# A helical minibinder against an actinomycete NIPSNAP protein

The starting design was a 70-residue minibinder that laid its first and third helices against a NIPSNAP protein from Actinomycetes. All structures and binding outcomes described here were computed, and none was measured in an assay.

Target sequence: MKFELRTYRASDGKMPALLARFTDHTLAIFARHGMHSVGYWLREDDPSVLVYLLWHEGDPAKNWSDFKVDPDWVAARSASEVDGSLTASIEATFLDPVEALAVGDLPTK

Starting design: MTLAEIVSRTFRAIASGELTFDEAAPRMETELERYFEENGISPESQERIRRNIRAAAEEMREYLRRRRRQ

Folding the sequences together gives this model.
């Protein structure tokens, strides 16, 4: 089990469209590829920045590879980015849990 | 037909083996040209859409190639 922290900076004025793509398409597509959402947050000091945490069942590299070619994802990305990318930058960091600091079970959706 | 529908139909047909890339490419191009004309898509946006679709197609081609080896 691997955790992945992702930080998206939305392109200027595109955060509403980015969030809509997550709610309308991305979350469900993630889930069917073993990519499970822990939570989604905007930075309080800079709401152009979306931070979210996933946990992966299986191999994250395989999960991303399967996700990237999912016809529903390809379609959603294509349709949402007709006027340019919704994101200006994406950062990703893999994390290992510290069991001594664990507080309860894994979050559910 | 919306852009999302054109893209999802085509990539699903390739992924299932119903169409090869060579069979799918001219069909998608015809549908894209109609969509661009009907919706007044700027030349800059048309190129961006085509570039993004080509990148996705290359990912799918490599993905299917790896799957055949297994």
């Amino acid at each position: 089990m691997k955790f992945e922290l992702r930080t998206y900076r939305a392109s200027d004025g595109k955060m509403p469209a980015l969030l809509a793509r997550f709610t309308d398409h991305t979350l469900a597509i993630f889930a069917r590829h073993g990519m499970h959402s822990v939570g989604y947050w905007l930075r309080e000091d800079d709401p152009s920045v979306l931070v979210y945490l996933l946990w992966h069942e299986g191999d994250p590299a395989k999960n991303w590879s399967d996700f990237k070619v999912d016809p529903d994802w390809v379609a959603a990305r294509s349709a949402s980015e007709v006027d340019g990318s919704l994101t200006a930058s994406i950062e990703a960091t893999f994390l290992d849990p510290v069991e001594a600091l664990a507080v309860g079970d894994l979050p559910t959706k | 037909m919306t852009l999302a529908e054109i893209v999802s139909r085509t990539f699903r047909a390739i992924a299932s083996g119903e169409l090869t890339f060579d069979e799918a490419a001219p069909r998608m191009e015809t549908e894209l040209e109609r969509y661009f004309e009907e919706n007044g898509i700027s030349p800059e946006s048309q190129e961006r859409i085509r570039r993004n679709i080509r990148a996705a197609a290359e990912e799918m081609r490599e993905y299917l190639r790896r799957r055949r080896r297994q």

The binder covered a target helix and the loop after it. On binder helix 1, V7, F11 and R12 lay over target P71, V74 and A75, and R12 formed a salt bridge with target D72. On helix 3, S45, R48 and I49 met the target loop at V82, while A56, M60 and Y63 ran along target V74, V69 and D66. Each set of swaps was made in the current lead, the best binder up to that point.

## Helix 3 and the target loop

The first design introduced R48->M, E59->L and Y63->H, and the prediction was looser binding. M48 lost the arginine's hydrogen bond to the backbone of target V82. H63 still rested on target D66 and V69 but no longer hydrogen-bonded to D66, while position 59 stayed peripheral. Either lost bond could explain the decline.

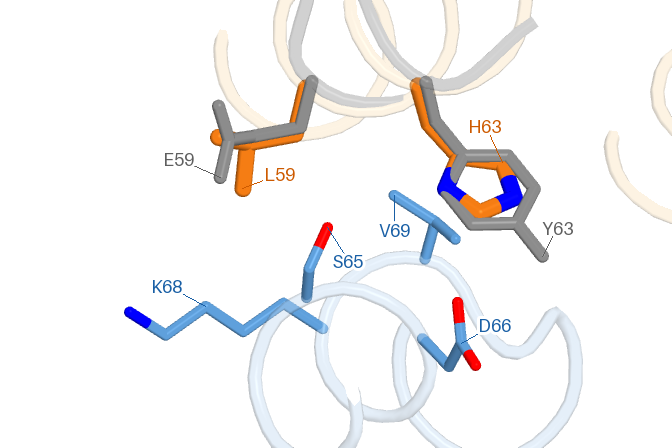
Y63->H and E59->L near target S65, D66, K68 and V69, with old side chains gray, new ones orange and target residues blue. Each close-up shows one of several predicted models, with close polar atoms joined by dashes; the description keeps to bonds found in a majority of the models.

For I41->V and S45->K, predicted binding went up sharply. The serine had hydrogen-bonded to the backbone of target V82, whereas the longer lysine lay against V82 and formed a salt bridge with D83. Binder loop position 41 had no lasting target contact in either form, making K45 the likelier cause. This design became the current lead.

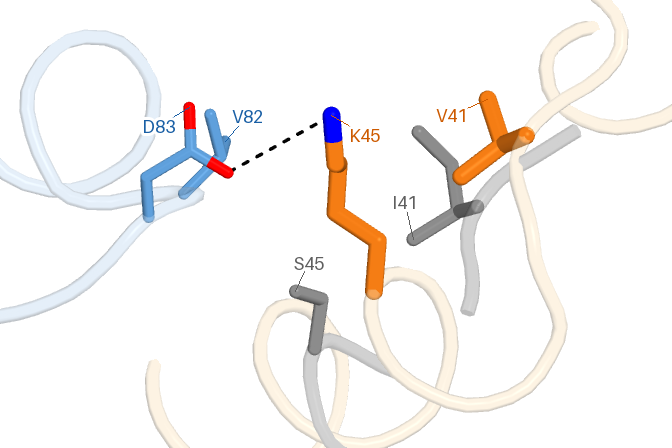
S45->K and I41->V, shown with target V82 and D83.

## The middle of the target helix

Following V7->I, S8->A and I53->T, the binder was predicted to bind more weakly. V7 had contacted target V74, A75 and S78, but I7 kept only A75. Positions 8 and 53 merely grazed the target before and after. Elsewhere, binder M60 lost target V69, although R48 gained a salt bridge with target D83.

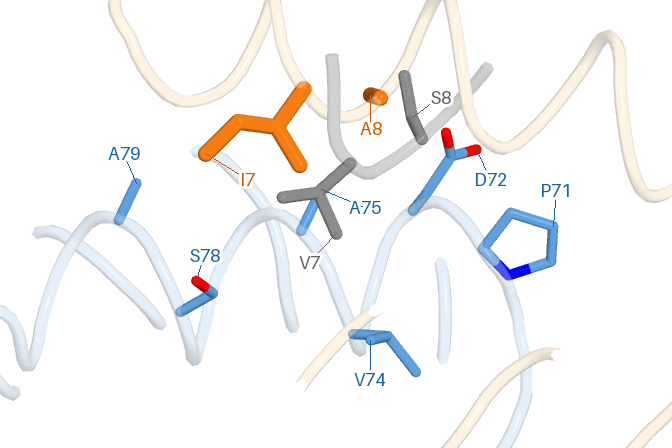
V7->I and S8->A beside target P71, D72, V74, A75, S78 and A79.

The modelled effect of S8->A and I53->T alone was strongly negative. Their own marginal contacts did not explain this, but binder V7 lost target V74, and the salt bridge to target D83 passed from K45 to R48. A smaller, polar residue at 53 may have disturbed the binder's own packing. The previous design's milder decline suggested that I7 had softened the damage.

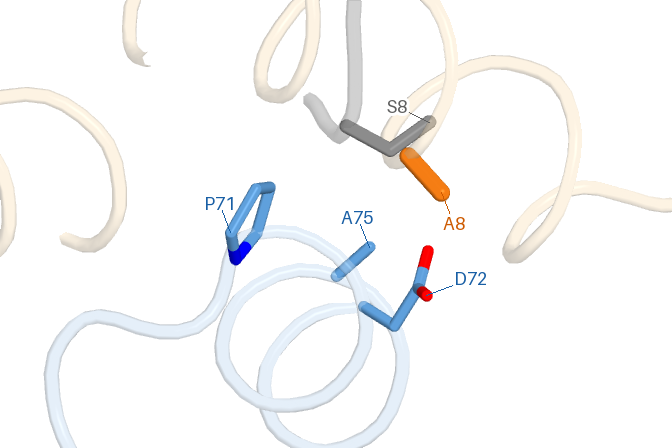
S8->A beside target P71, D72 and A75.

## Both binder helices along the site

With L3->I, F11->W and Y63->D, predicted binding weakened greatly. The binder could not be placed reliably, so its new contacts were unknown. F11 had covered target P71 and V74, where tryptophan may have been too bulky. Y63 had rested on target S65, D66 and V69, where aspartate would remove the ring and bring a like charge toward D66. L3 had been marginal.

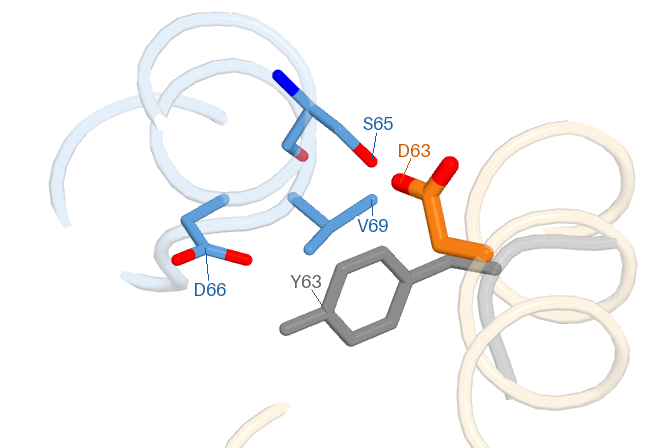
Y63->D laid onto the earlier design's pose, near target S65, D66 and V69.

Introducing V7->I and K45->N gave much looser computed binding. I7 kept target V74 and A75 but lost S78. N45 hydrogen-bonded to target D83, giving up both the salt bridge and the contact with V82. This supported the inference that the lysine's length and charge mattered, although that swap was not isolated.

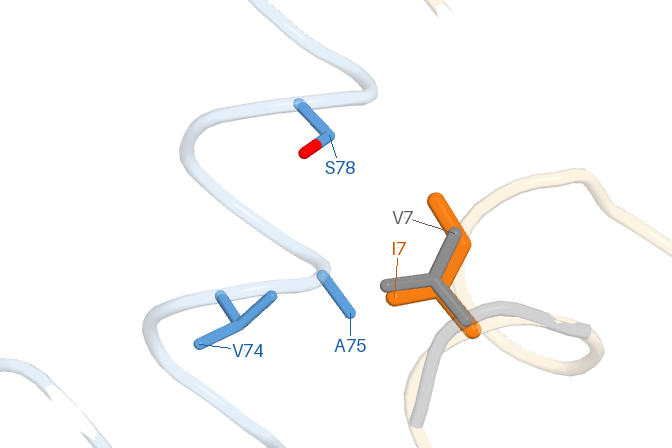
V7->I against target V74, A75 and S78.

For A4->I, V7->I and I49->L, predicted binding went up. I4 settled on target A75, which alanine had only brushed, and I7 held V74 and A75. L49 kept target V82 and added S78. Binder L3 also reached target A79, and N52 hydrogen-bonded to the backbone of target S78. Fuller coverage of these small target residues plausibly helped, and all three swaps entered the current lead.

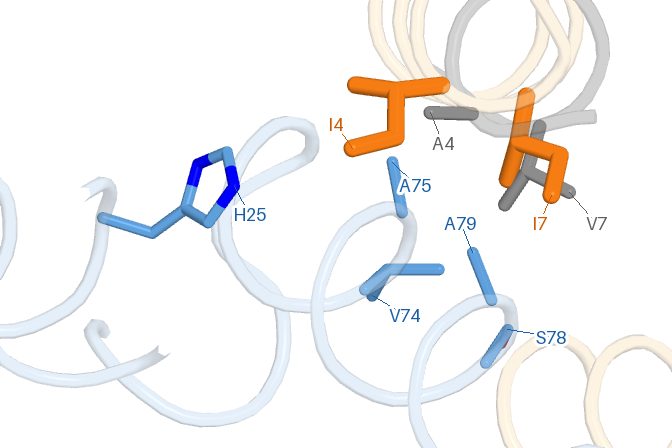
V7->I and A4->I near target H25, V74, A75, S78 and A79.

## The P71 patch and its flanks

Following R12->L and I53->V, the binder was expected to bind about as strongly as before. L12 stayed on target P71 but lost the salt bridge to D72, and position 53 still only skimmed S78. That bridge therefore appeared dispensable, at least with leucine covering the proline. The current lead was retained.

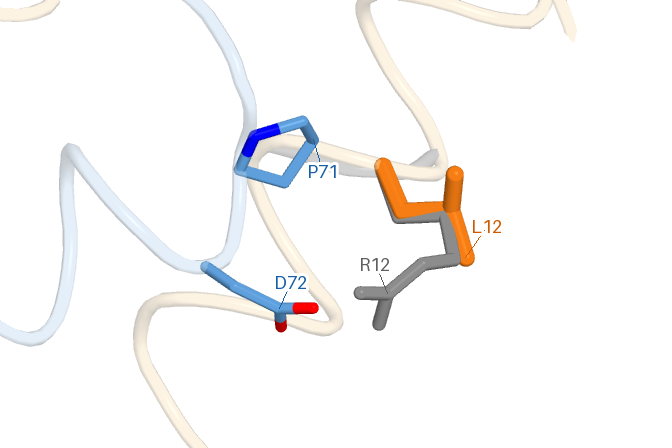
R12->L beside target P71 and D72.

The predicted effect of F11->W, R48->Y and Y63->F was strongly negative, and no dependable placement emerged. R48 had hydrogen-bonded to the backbone of target V82 and formed a salt bridge with D83, a pairing unavailable to neutral tyrosine. F63 lacked the hydroxyl suited to bonding with target D66, and W11 may again have crowded P71 and V74. Their contributions could not be separated.

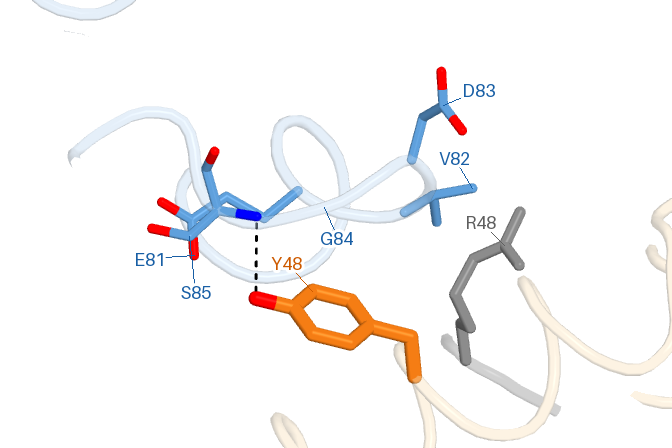
R48->Y beside target E81, V82, D83, G84 and S85.

With A15->M, R48->Q and M60->T, modelled binding improved. A15 had made no stable contact, whereas the long, flexible methionine reached target V69 and P71. Q48 stayed against target V82 without the arginine's hydrogen bond or salt bridge, and T60 largely withdrew from V69. The new nonpolar contacts of M15 may have outweighed these losses. This design became the current lead.

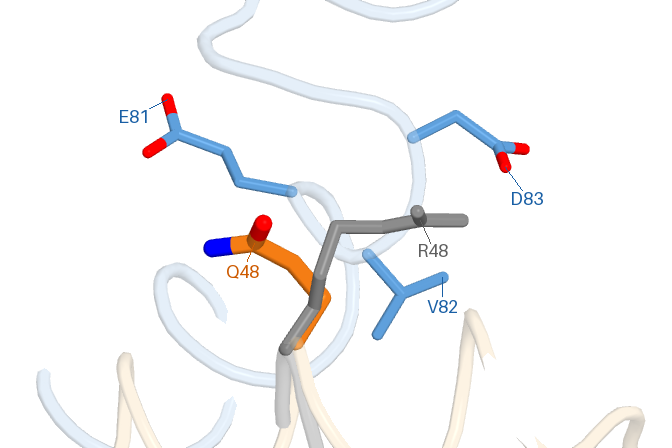
R48->Q beside target E81, V82 and D83.

Introducing F11->D, E59->I and T60->M led to much looser predicted binding. D11 kept target P71 but lost V74, I59 remained peripheral, and M60 regained target V69. Since earlier leads had carried M60, the likeliest cause was the short, charged aspartate replacing a ring on a nonpolar patch.

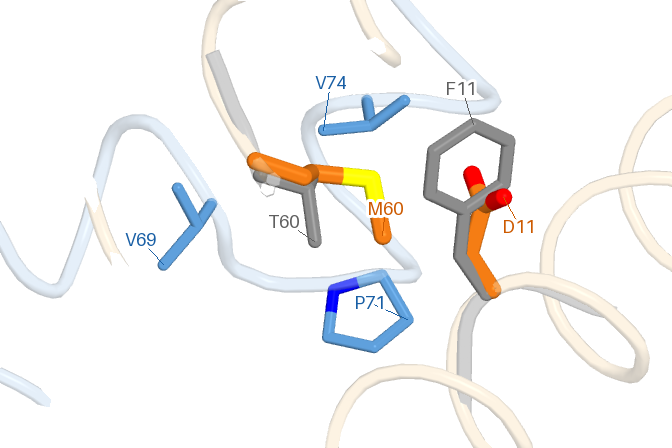
F11->D and T60->M near target V69, P71 and V74.

For F11->Y, R12->H and T60->W, computed binding went down steeply. Y11 retained target P71 and V74, H12 exchanged the D72 salt bridge for a hydrogen bond, and W60 lay against target V69 and bonded to its backbone. These contacts did not readily explain the fall. Binder M15 did lose V69, perhaps displaced by tryptophan, and the added hydroxyl of Y11 may have been costly to bury.

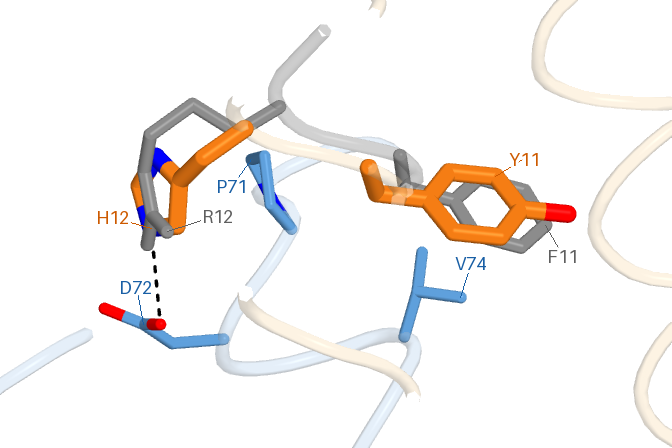
R12->H and F11->Y beside target P71, D72 and V74.

## The rims and centre of the interface

Following L3->M and S8->V, the binder was predicted to bind about as strongly as before. V8 made firmer contact with target D72 and A75 than serine had. M3 drew back from target A79, which binder I4 picked up. These changes may have offset one another, and neither swap was kept.

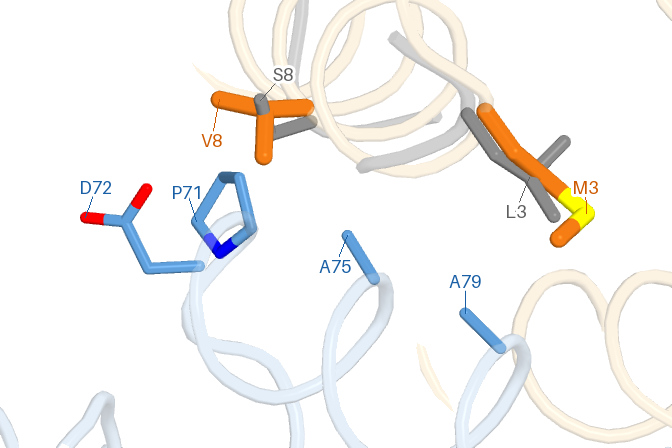
S8->V and L3->M near target P71, D72, A75 and A79.

The computed effect of I7->M, R12->K and Y63->F was strongly negative, and the binder's position became uncertain. In the current lead, I7 had covered target V74 and A75, R12 had paired with D72, and Y63 had hydrogen-bonded to D66. Lysine preserved the charge, but methionine changed the shape at 7 and phenylalanine removed the hydroxyl at 63. Every design that could not be placed had lost Y63, which suggested an anchoring role.

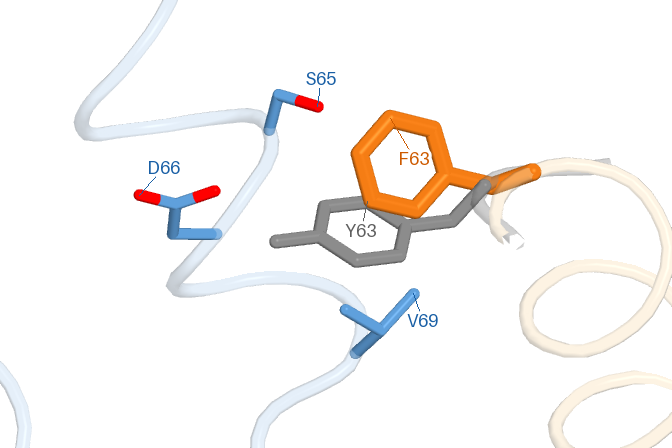
Y63->F laid onto the earlier design's pose, near target S65, D66 and V69.

With S8->G, K45->L and A56->K, predicted binding weakened. L45 lost the salt bridge to target D83 and scarcely met V82. K56 kept the alanine's contact with target V74 but set a positive charge against R77. G8 stayed marginal, although glycine tends to destabilize helices. Binder L3 and M15 also lost target A79 and V69, respectively, leaving several plausible causes.

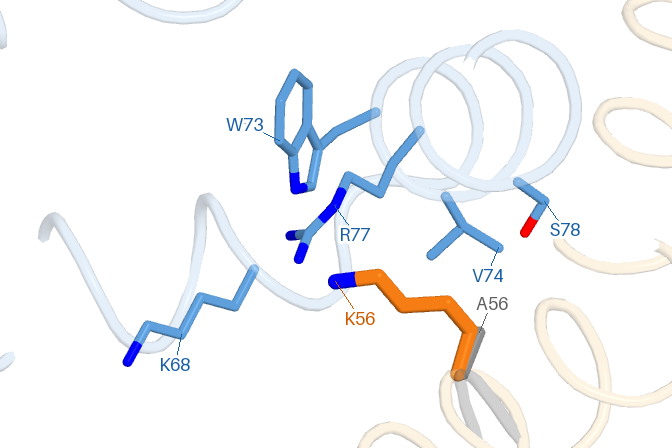
A56->K among target K68, W73, V74, R77 and S78.

Introducing I4->F and L49->I left modelled binding roughly steady. F4 spread beyond target A75 to H25, D72 and A76, while I49 kept V82 but lost S78. Binder K45 also slipped off target V82, and R12 approached the like charge of target R32. These costs may have cancelled any benefit from the ring, and the current lead was unchanged.

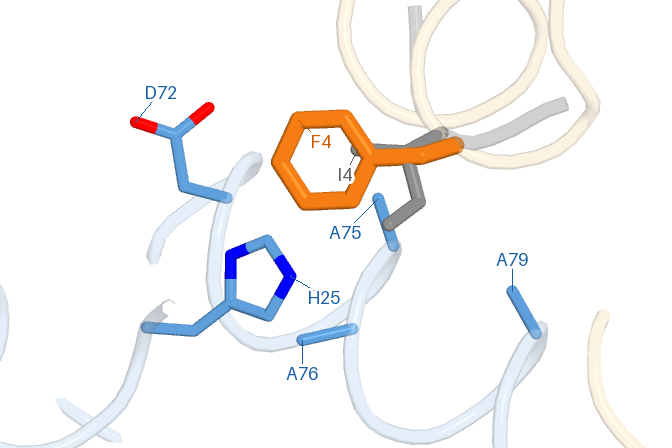
I4->F among target H25, D72, A75, A76 and A79.

## The whole interface

The best design overall was the lead established by A15->M, R48->Q and M60->T, which also carried I41->V, S45->K, A4->I, V7->I and I49->L. It was predicted to bind far better than the start, and its interface was modelled with confidence.

Final design: MTLIEIISRTFRAIMSGELTFDEAAPRMETELERYFEENGVSPEKQEQLRRNIRAAAEETREYLRRRRRQ

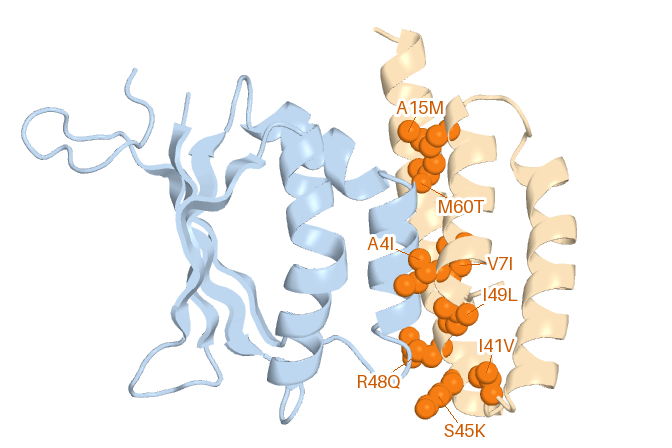
The final complex, with the target pale blue, the binder pale orange and side chains that differ from the start as orange spheres.

The predictions favored nonpolar coverage along the target helix. On binder helix 1, this meant aliphatic L3, I4 and I7 over target A79, A75 and V74, the plain aromatic ring of F11 on P71 and V74, and a long M15 reaching V69 and P71. On helix 3, they favored a small A56 against target V74, L49 across S78 and V82, and a polar N52 bonding to the backbone of S78 and E81. Two apparent anchors flanked these residues: a long, positive K45 for target V82 and D83, and Y63, with both ring and hydroxyl, for D66 and its neighbours. Salt bridges from binder positions 12 and 48 appeared less important.

The predictions disfavored every design that replaced F11, K45 or Y63, as well as those pairing A8 with T53 or placing K56 beside target R77. Because swaps always came in groups, these preferences remained inferences. Extra contact at binder positions 4 and 8 did not guarantee better predicted binding when contacts were lost elsewhere.